# Fitting a helical minibinder to ribosomal protein uL30

How does a small protein grip a surface where flexible, positively charged lysines lie among a few nonpolar side chains? Charged groups need water or a polar partner, while nonpolar groups favor burial. This site on the mammalian large ribosomal subunit protein uL30 presents both to a 63-residue, two-helix binder.

Target sequence: MARMARKAGNFYVPAEPKLAFVIRIRGINGVSPKFRKVLQLLRLCQIFNGTFVKLNKASINMLRIVEPYIAWGYPNLKSVKELIYKLGYGNINKKRIALTDNSLIARSLGKFGIICMEDLIAGSTVGKRFKEANNFLWPFRLSSPWGGMKKKTTHFVEGGDAGNRGDQINRLIRRMN

Starting binder: DEEREAEYQKEYMALHDKKMELFEQIEELLAKGDDMDDEEFDKLFEQRKDVEKQMGEVVDKYD

The predicted pose of the binder on its target:
Amino acid sequence: MARMARKAGNFYVPAEPKLAFVIRIRGINGVSPKFRKVLQLLRLCQIFNGTFVKLNKASINMLRIVEPYIAWGYPNLKSVKELIYKLGYGNINKKRIALTDNSLIARSLGKFGIICMEDLIAGSTVGKRFKEANNFLWPFRLSSPWGGMKKKTTHFVEGGDAGNRGDQINRLIRRMN
Amino acid sequence: DEEREAEYQKEYMALHDKKMELFEQIEELLAKGDDMDDEEFDKLFEQRKDVEKQMGEVVDKYD
């Protein structure tokens, strides 16, 4: 349905995607220092690591800088759930701990109202307490995609794998878990 | 035991908070896009790395 906010003096802000999932698809060979630093800020230190990113001006600029080295898009709720339930690890005092028990979540994030896996999934998708939930989650370690990659050095719109693929990121996630 | 664990958490969380403050400053620079001062970005990035090193030292201290 078309947008209805057309009146002068009434401002309607279009809904923008607030959550991205970002997967590193190229290795570090030949990566400039600035690109490497930005990849470290995104916590994408190894090939096929994946992280959730809340989209704002800063994070969009980060994704632009490293765009040739990543595949990213807008994960749906099913993908977020699958990533967290199947591949979810917590970062507890710099230790990577499998999320086998809700008590691990409750001890670390209980003060923010996140006490179970469902709360963690909601935090990762809704934006409230996103920073706390995302900091708790260890970067996802995805497998090499079933069926391989097309062209890692070419952008998705040109037939490759790099850059923003919108909702198509969900297909890639399914091929890598 | 509990005394040692409480002391560990206090030291670790103080460094964690400092790391998050530095990350917020880095975000402010990144929001400027092409107008970002690369020298200030590198400075803040290195400060953040130093805090991460200190956090690792705290973990080792209480291991």

All structures and binding outcomes here are computed predictions, not measurements. Each variant is built on and compared with the template, the best design so far. Residues belong to the binder unless assigned to the target.

## Around the target's Leu41

The first variant, I26W, enlarges Ile26 on helix 1, which only grazes the target's Leu41. On its own, this substitution is predicted to weaken binding. No reliable bound arrangement emerges, perhaps because tryptophan is too bulky here.

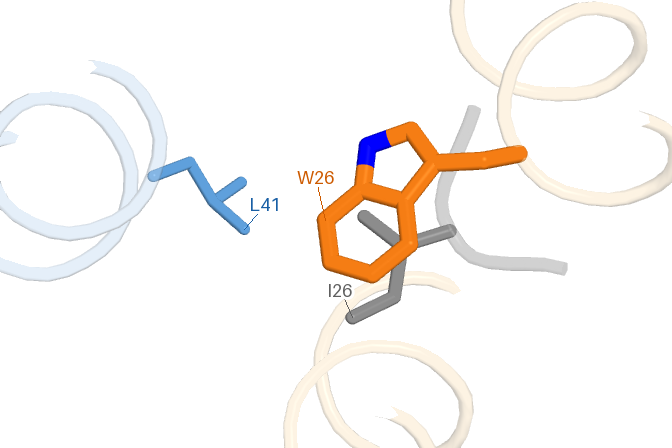
I26W is shown with the old side chain in gray, the new one in orange and the target's Leu41 in blue. Only one of the repeated predictions is pictured each time, with dashes for its possible hydrogen bonds; the description keeps to bonds found in a majority of the models.

A31D+F45E alters Ala31 on helix 1, which rests against the target's Lys57, and Phe45 on helix 2, which covers the target's Lys37, Gln40 and Leu41. With this pair, predicted binding comes out far weaker than the template's. The binder has no dependable placement. Acids might seem suited to nearby lysines, but burying a charge against leucine probably costs too much, and either substitution could contribute.

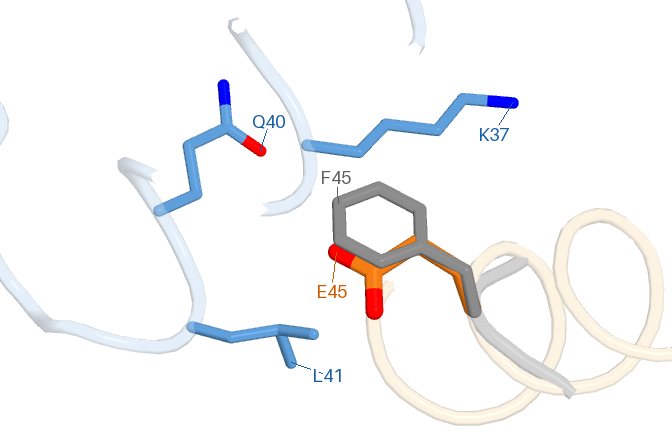
F45E is overlaid on the template's pose beside the target's Lys37, Gln40 and Leu41.

Q25K+F45Y adds a hydroxyl to that same ring and replaces Gln25, a helix 1 residue with no lasting target contact. The variant is predicted to bind about as strongly as the template, which stays in place. Lys25 finds no partner, while Tyr45 still lies against the target's Lys37 and Leu41 and hydrogen-bonds to its Gln40. That bond may merely repay the cost of taking the hydroxyl out of water.

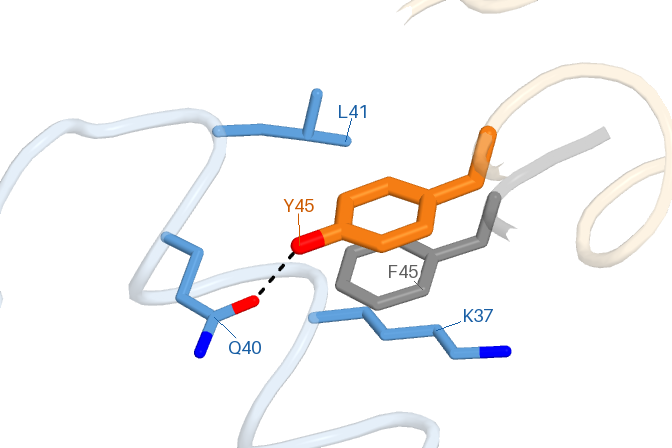
F45Y appears with the target's Lys37, Gln40 and Leu41.

F23M+F45E again exchanges the Phe45 ring for an acid and also replaces Phe23 on helix 1, which brushes the target's Leu41. The computed outlook is strongly negative. The complex is too uncertain to reveal contacts. Suspicion falls on Glu45, shared with A31D+F45E, although neither variant isolates it.

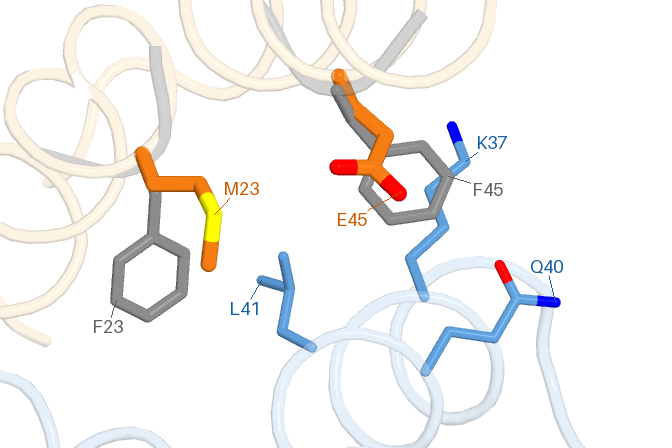
F23M+F45E is overlaid on the template's pose near the target's Lys37, Gln40 and Leu41.

## The target's Asn93 loop and its helical face

Y8F+D63Q removes the hydroxyl from Tyr8 on helix 1, in slight contact with the target's Asn93, and neutralizes the side chain of terminal Asp63, which has no steady partner. Together, these substitutions are predicted to favor binding, and the variant becomes the template. Phe8 now settles against the target's Asn93, while Gln63 stays free. Closer ring packing is a plausible cause, but the two effects cannot be separated.

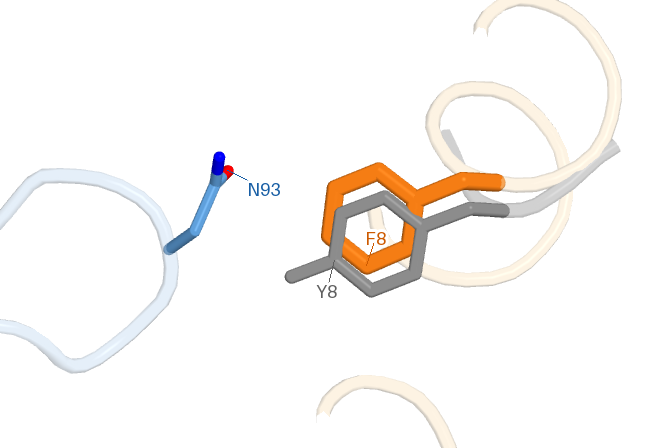
Y8F is shown beside the target's Asn93.

F45I puts a branched aliphatic group in place of the ring over the target's Lys37, Gln40 and Leu41. Modelled binding comes out far weaker than the template's. No convincing pose remains, suggesting that this position needs the breadth of a ring as well as nonpolar character.

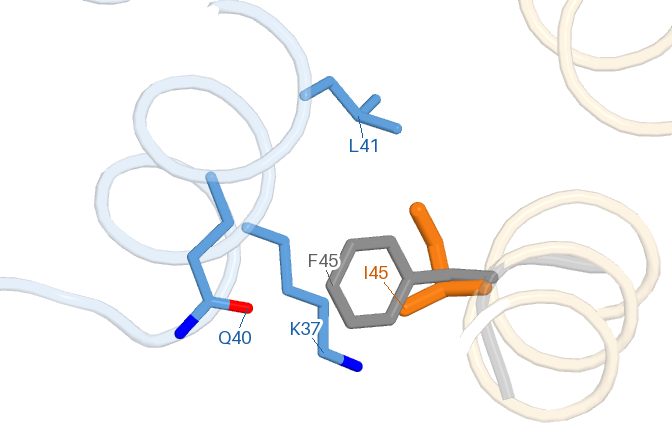
F45I is superimposed on the template's pose with the target's Lys37, Gln40 and Leu41.

Y12W+V59K changes two residues facing the target's Asn93 and Lys94: Tyr12 on helix 1 lies against both, and Val59 on helix 2 just reaches them. The variant is expected to bind far less strongly. Lys59 contacts the target's Asn93 and hydrogen-bonds to its backbone, but Trp12 holds no steady contact. The new bond apparently cannot replace the tyrosine's packing.

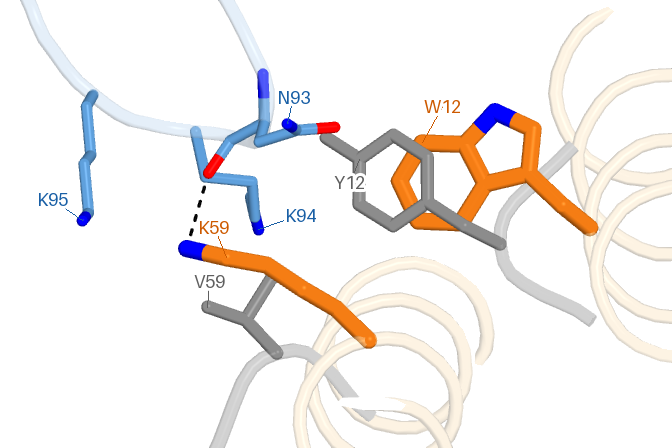
Y12W+V59K appears with the target's Asn93, Lys94 and Lys95.

E27R reverses the charge of Glu27 on helix 1, which sits against the target's Ala58. The predicted effect is strongly unfavorable. The binder's position becomes uncertain, possibly because a long cation fits poorly on this lysine-rich surface.

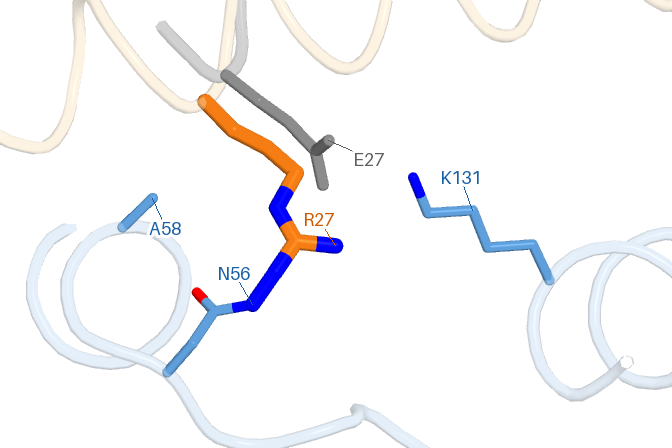
E27R is shown with the target's Asn56, Ala58 and Lys131.

F45N swaps the ring covering the target's Lys37, Gln40 and Leu41 for a small amide. Taken alone, it is predicted to disfavor binding greatly. No well-defined complex results, again consistent with a need for a broad aromatic face.

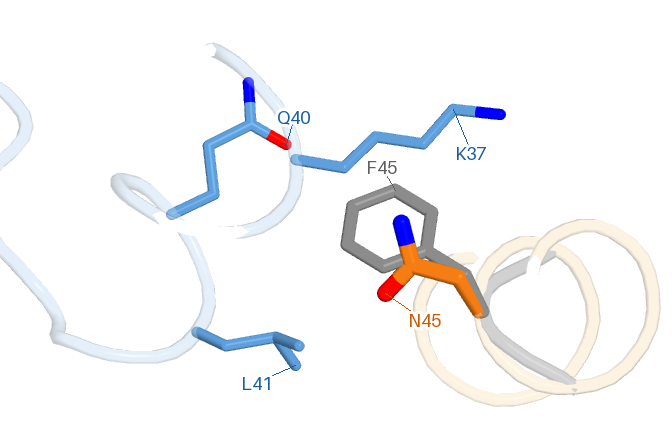
F45N is laid over the template's pose beside the target's Lys37, Gln40 and Leu41.

## The binder's connecting loop and flanking helices

F8L+G33D replaces Phe8, which rests on the target's Asn93, and loop residue Gly33, which skims the target's Asn61. With both substitutions, computed binding is far weaker. The model cannot place the binder reliably. Losing the ring may cost packing, or the turn may need backbone angles that glycine adopts most easily.

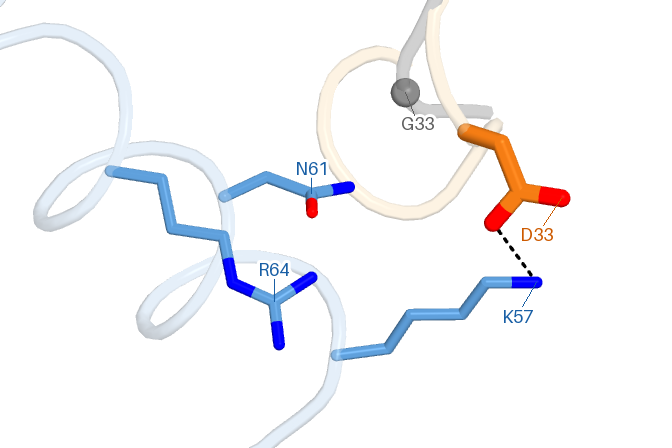
G33D appears near the target's Lys57, Asn61 and Arg64.

I26T puts a smaller, more polar residue at Ile26, which in this template leans on the target's Leu41. The variant is predicted to bind far less strongly. Thr26 loses that contact, and the interface shifts: Met13 meets the target's Phe112 and Phe23 its Lys131, while Tyr12 leaves the target's Lys94 and Glu24 loses a salt bridge to its Lys131. Together with I26W, this suggests that a medium-sized nonpolar residue helps seat the helix.

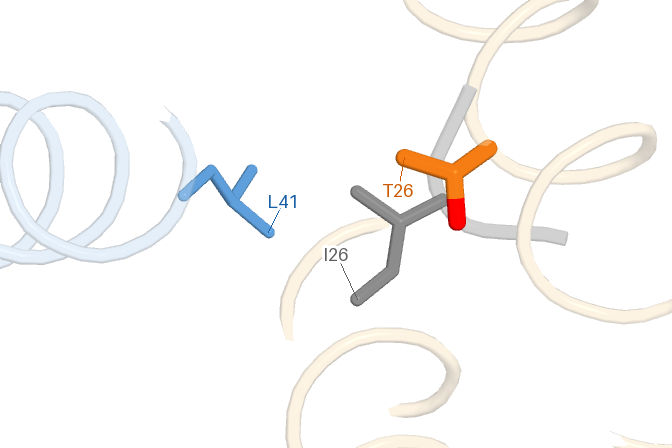
I26T is shown beside the target's Leu41.

Y12Q+G33N removes the ring lying on the target's Asn93 and Lys94, along with the glycine near its Asn61. The modelled outlook is strongly negative. There is no trustworthy pose to inspect. Both positions have now changed in two unfavorable pairs, which hints at their importance without establishing it for either.

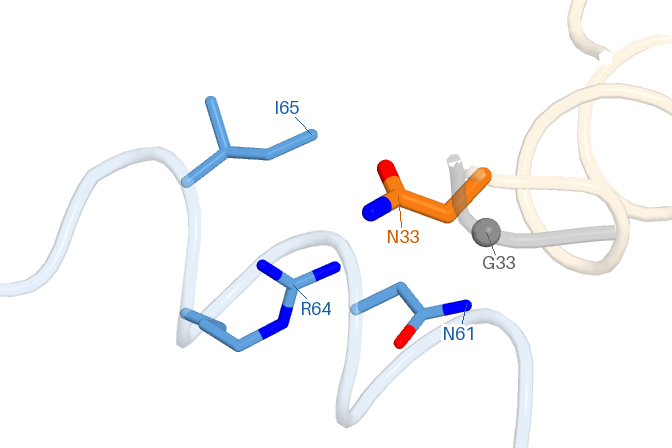
G33N appears with the target's Asn61, Arg64 and Ile65.

A31L+V59Q enlarges Ala31, now against the target's Lys57 and Ala58, and replaces Val59 at the fringe of its Asn93 and Lys94. Together, the substitutions are predicted to disfavor binding sharply. The bound arrangement is unresolved. Leucine may crowd a tight spot, though Gln59 could also be responsible.

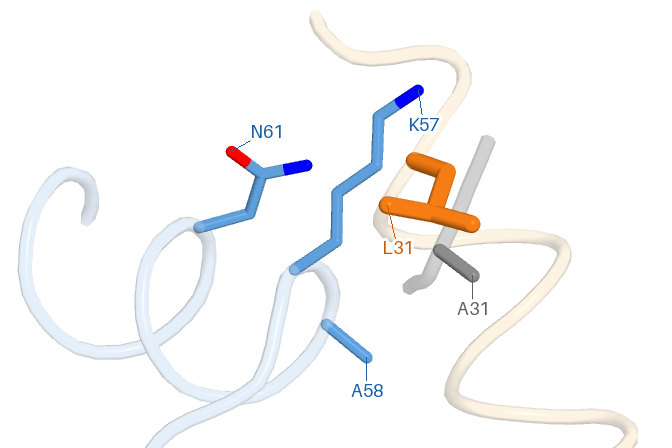
A31L is shown with the target's Lys57, Ala58 and Asn61.

D34T changes Asp34, a loop residue without a persistent target contact. Predicted binding comes out weaker than the template's. Thr34 is equally unengaged, so the contacts do not explain the loss.

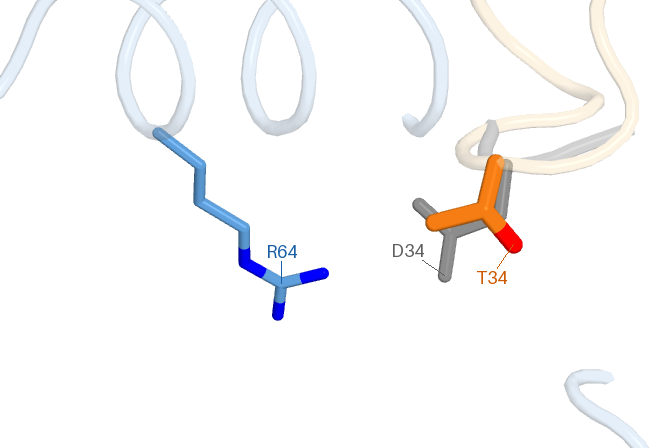
D34T appears with the target's Arg64.

## Around the target's Met62 and Lys94

L30M replaces Leu30 on helix 1, which nestles against the target's Ala58 and Met62 and makes a backbone hydrogen bond to its Asn61. The variant is predicted to bind more strongly and becomes the template. Met30 keeps these interactions, and Phe23 now reaches the target's Met62. The flexible, unbranched side chain may let the surfaces fit more closely.

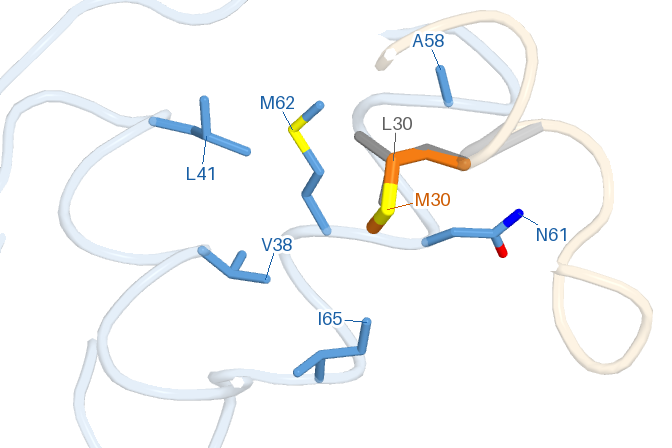
L30M is shown among the target's Val38, Leu41, Ala58, Asn61, Met62 and Ile65.

E27M+G56D changes Glu27, against the target's Ala58, and Gly56 on helix 2, which hardly reaches the target's Lys94. The computed outlook is positive, and both substitutions are carried forward. Met27 spans the target's Ala58, Ser59 and Met62, while Asp56 lies against its Lys94 and forms a salt bridge with it. Met30 also gains the target's Ile65, although Phe23 leaves the target's Met62. Broader nonpolar contact and charge pairing may both help, in unknown proportions.

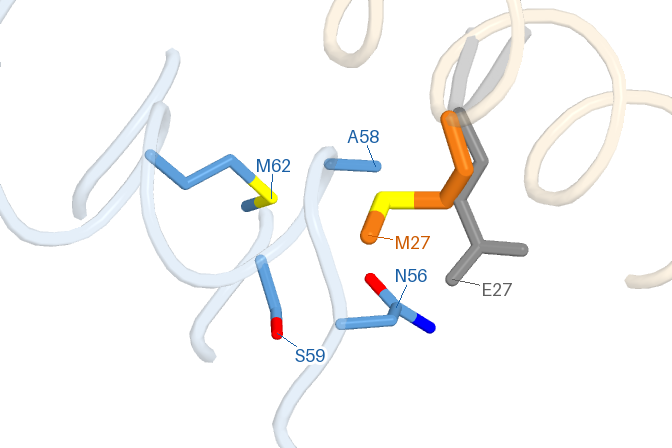
E27M appears with the target's Asn56, Ala58, Ser59 and Met62.

E24R+V59A alters two marginal contacts, that of Glu24 on helix 1 with the target's Lys131 and that of Val59 with its Asn93 and Lys94. Together, they are predicted to weaken binding greatly. Neither new residue holds a contact, and Asp56 loses its packing against the target's Lys94. Charge repulsion at position 24 and lost support at position 59 are both plausible causes.

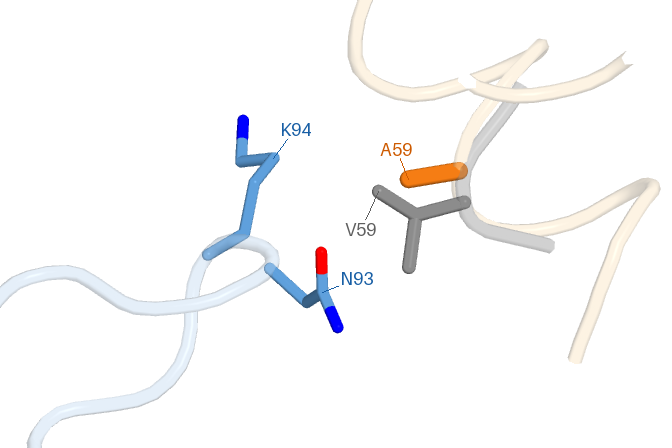
V59A is shown beside the target's Asn93 and Lys94.

## The interface as a whole

The best design carries Y8F+E27M+L30M+G56D+D63Q. Its interface is modelled with confidence, and its predicted binding is far better than the starting binder's.

Final binder: DEEREAEFQKEYMALHDKKMELFEQIMELMAKGDDMDDEEFDKLFEQRKDVEKQMDEVVDKYQ

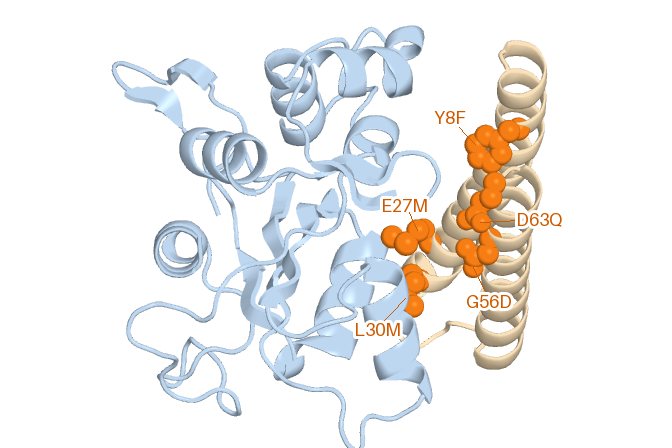
The final complex shows the target in pale blue and the binder in pale orange, with substituted side chains as orange spheres.

The predictions favor a nonpolar center. Phe23, Ile26, Phe41, Phe45 and Arg48 surround the target's Leu41, with the clearest preferences being an aromatic ring at 45 and a medium-sized nonpolar side chain at 26. Flexible methionines at 27 and 30 suit the target's Ala58 and Met62, with a small Ala31 alongside, while Met20 rests on the target's Lys131.

At the edges, the favored design sets the rings of Phe8 and Tyr12 and a hydrogen bond from Gln9 against the target's Asn93 loop. Asp38, Asp42 and Asp56 pair with the target's Lys34, Lys37 and Lys94, respectively.

The predictions argue against nonaromatic residues at 45, very bulky or small polar ones at 26, arginine at 27 and threonine at 34. More tentatively, since the evidence comes from paired substitutions, they favor keeping Phe8, Tyr12, Glu24, Ala31, Gly33 and Val59.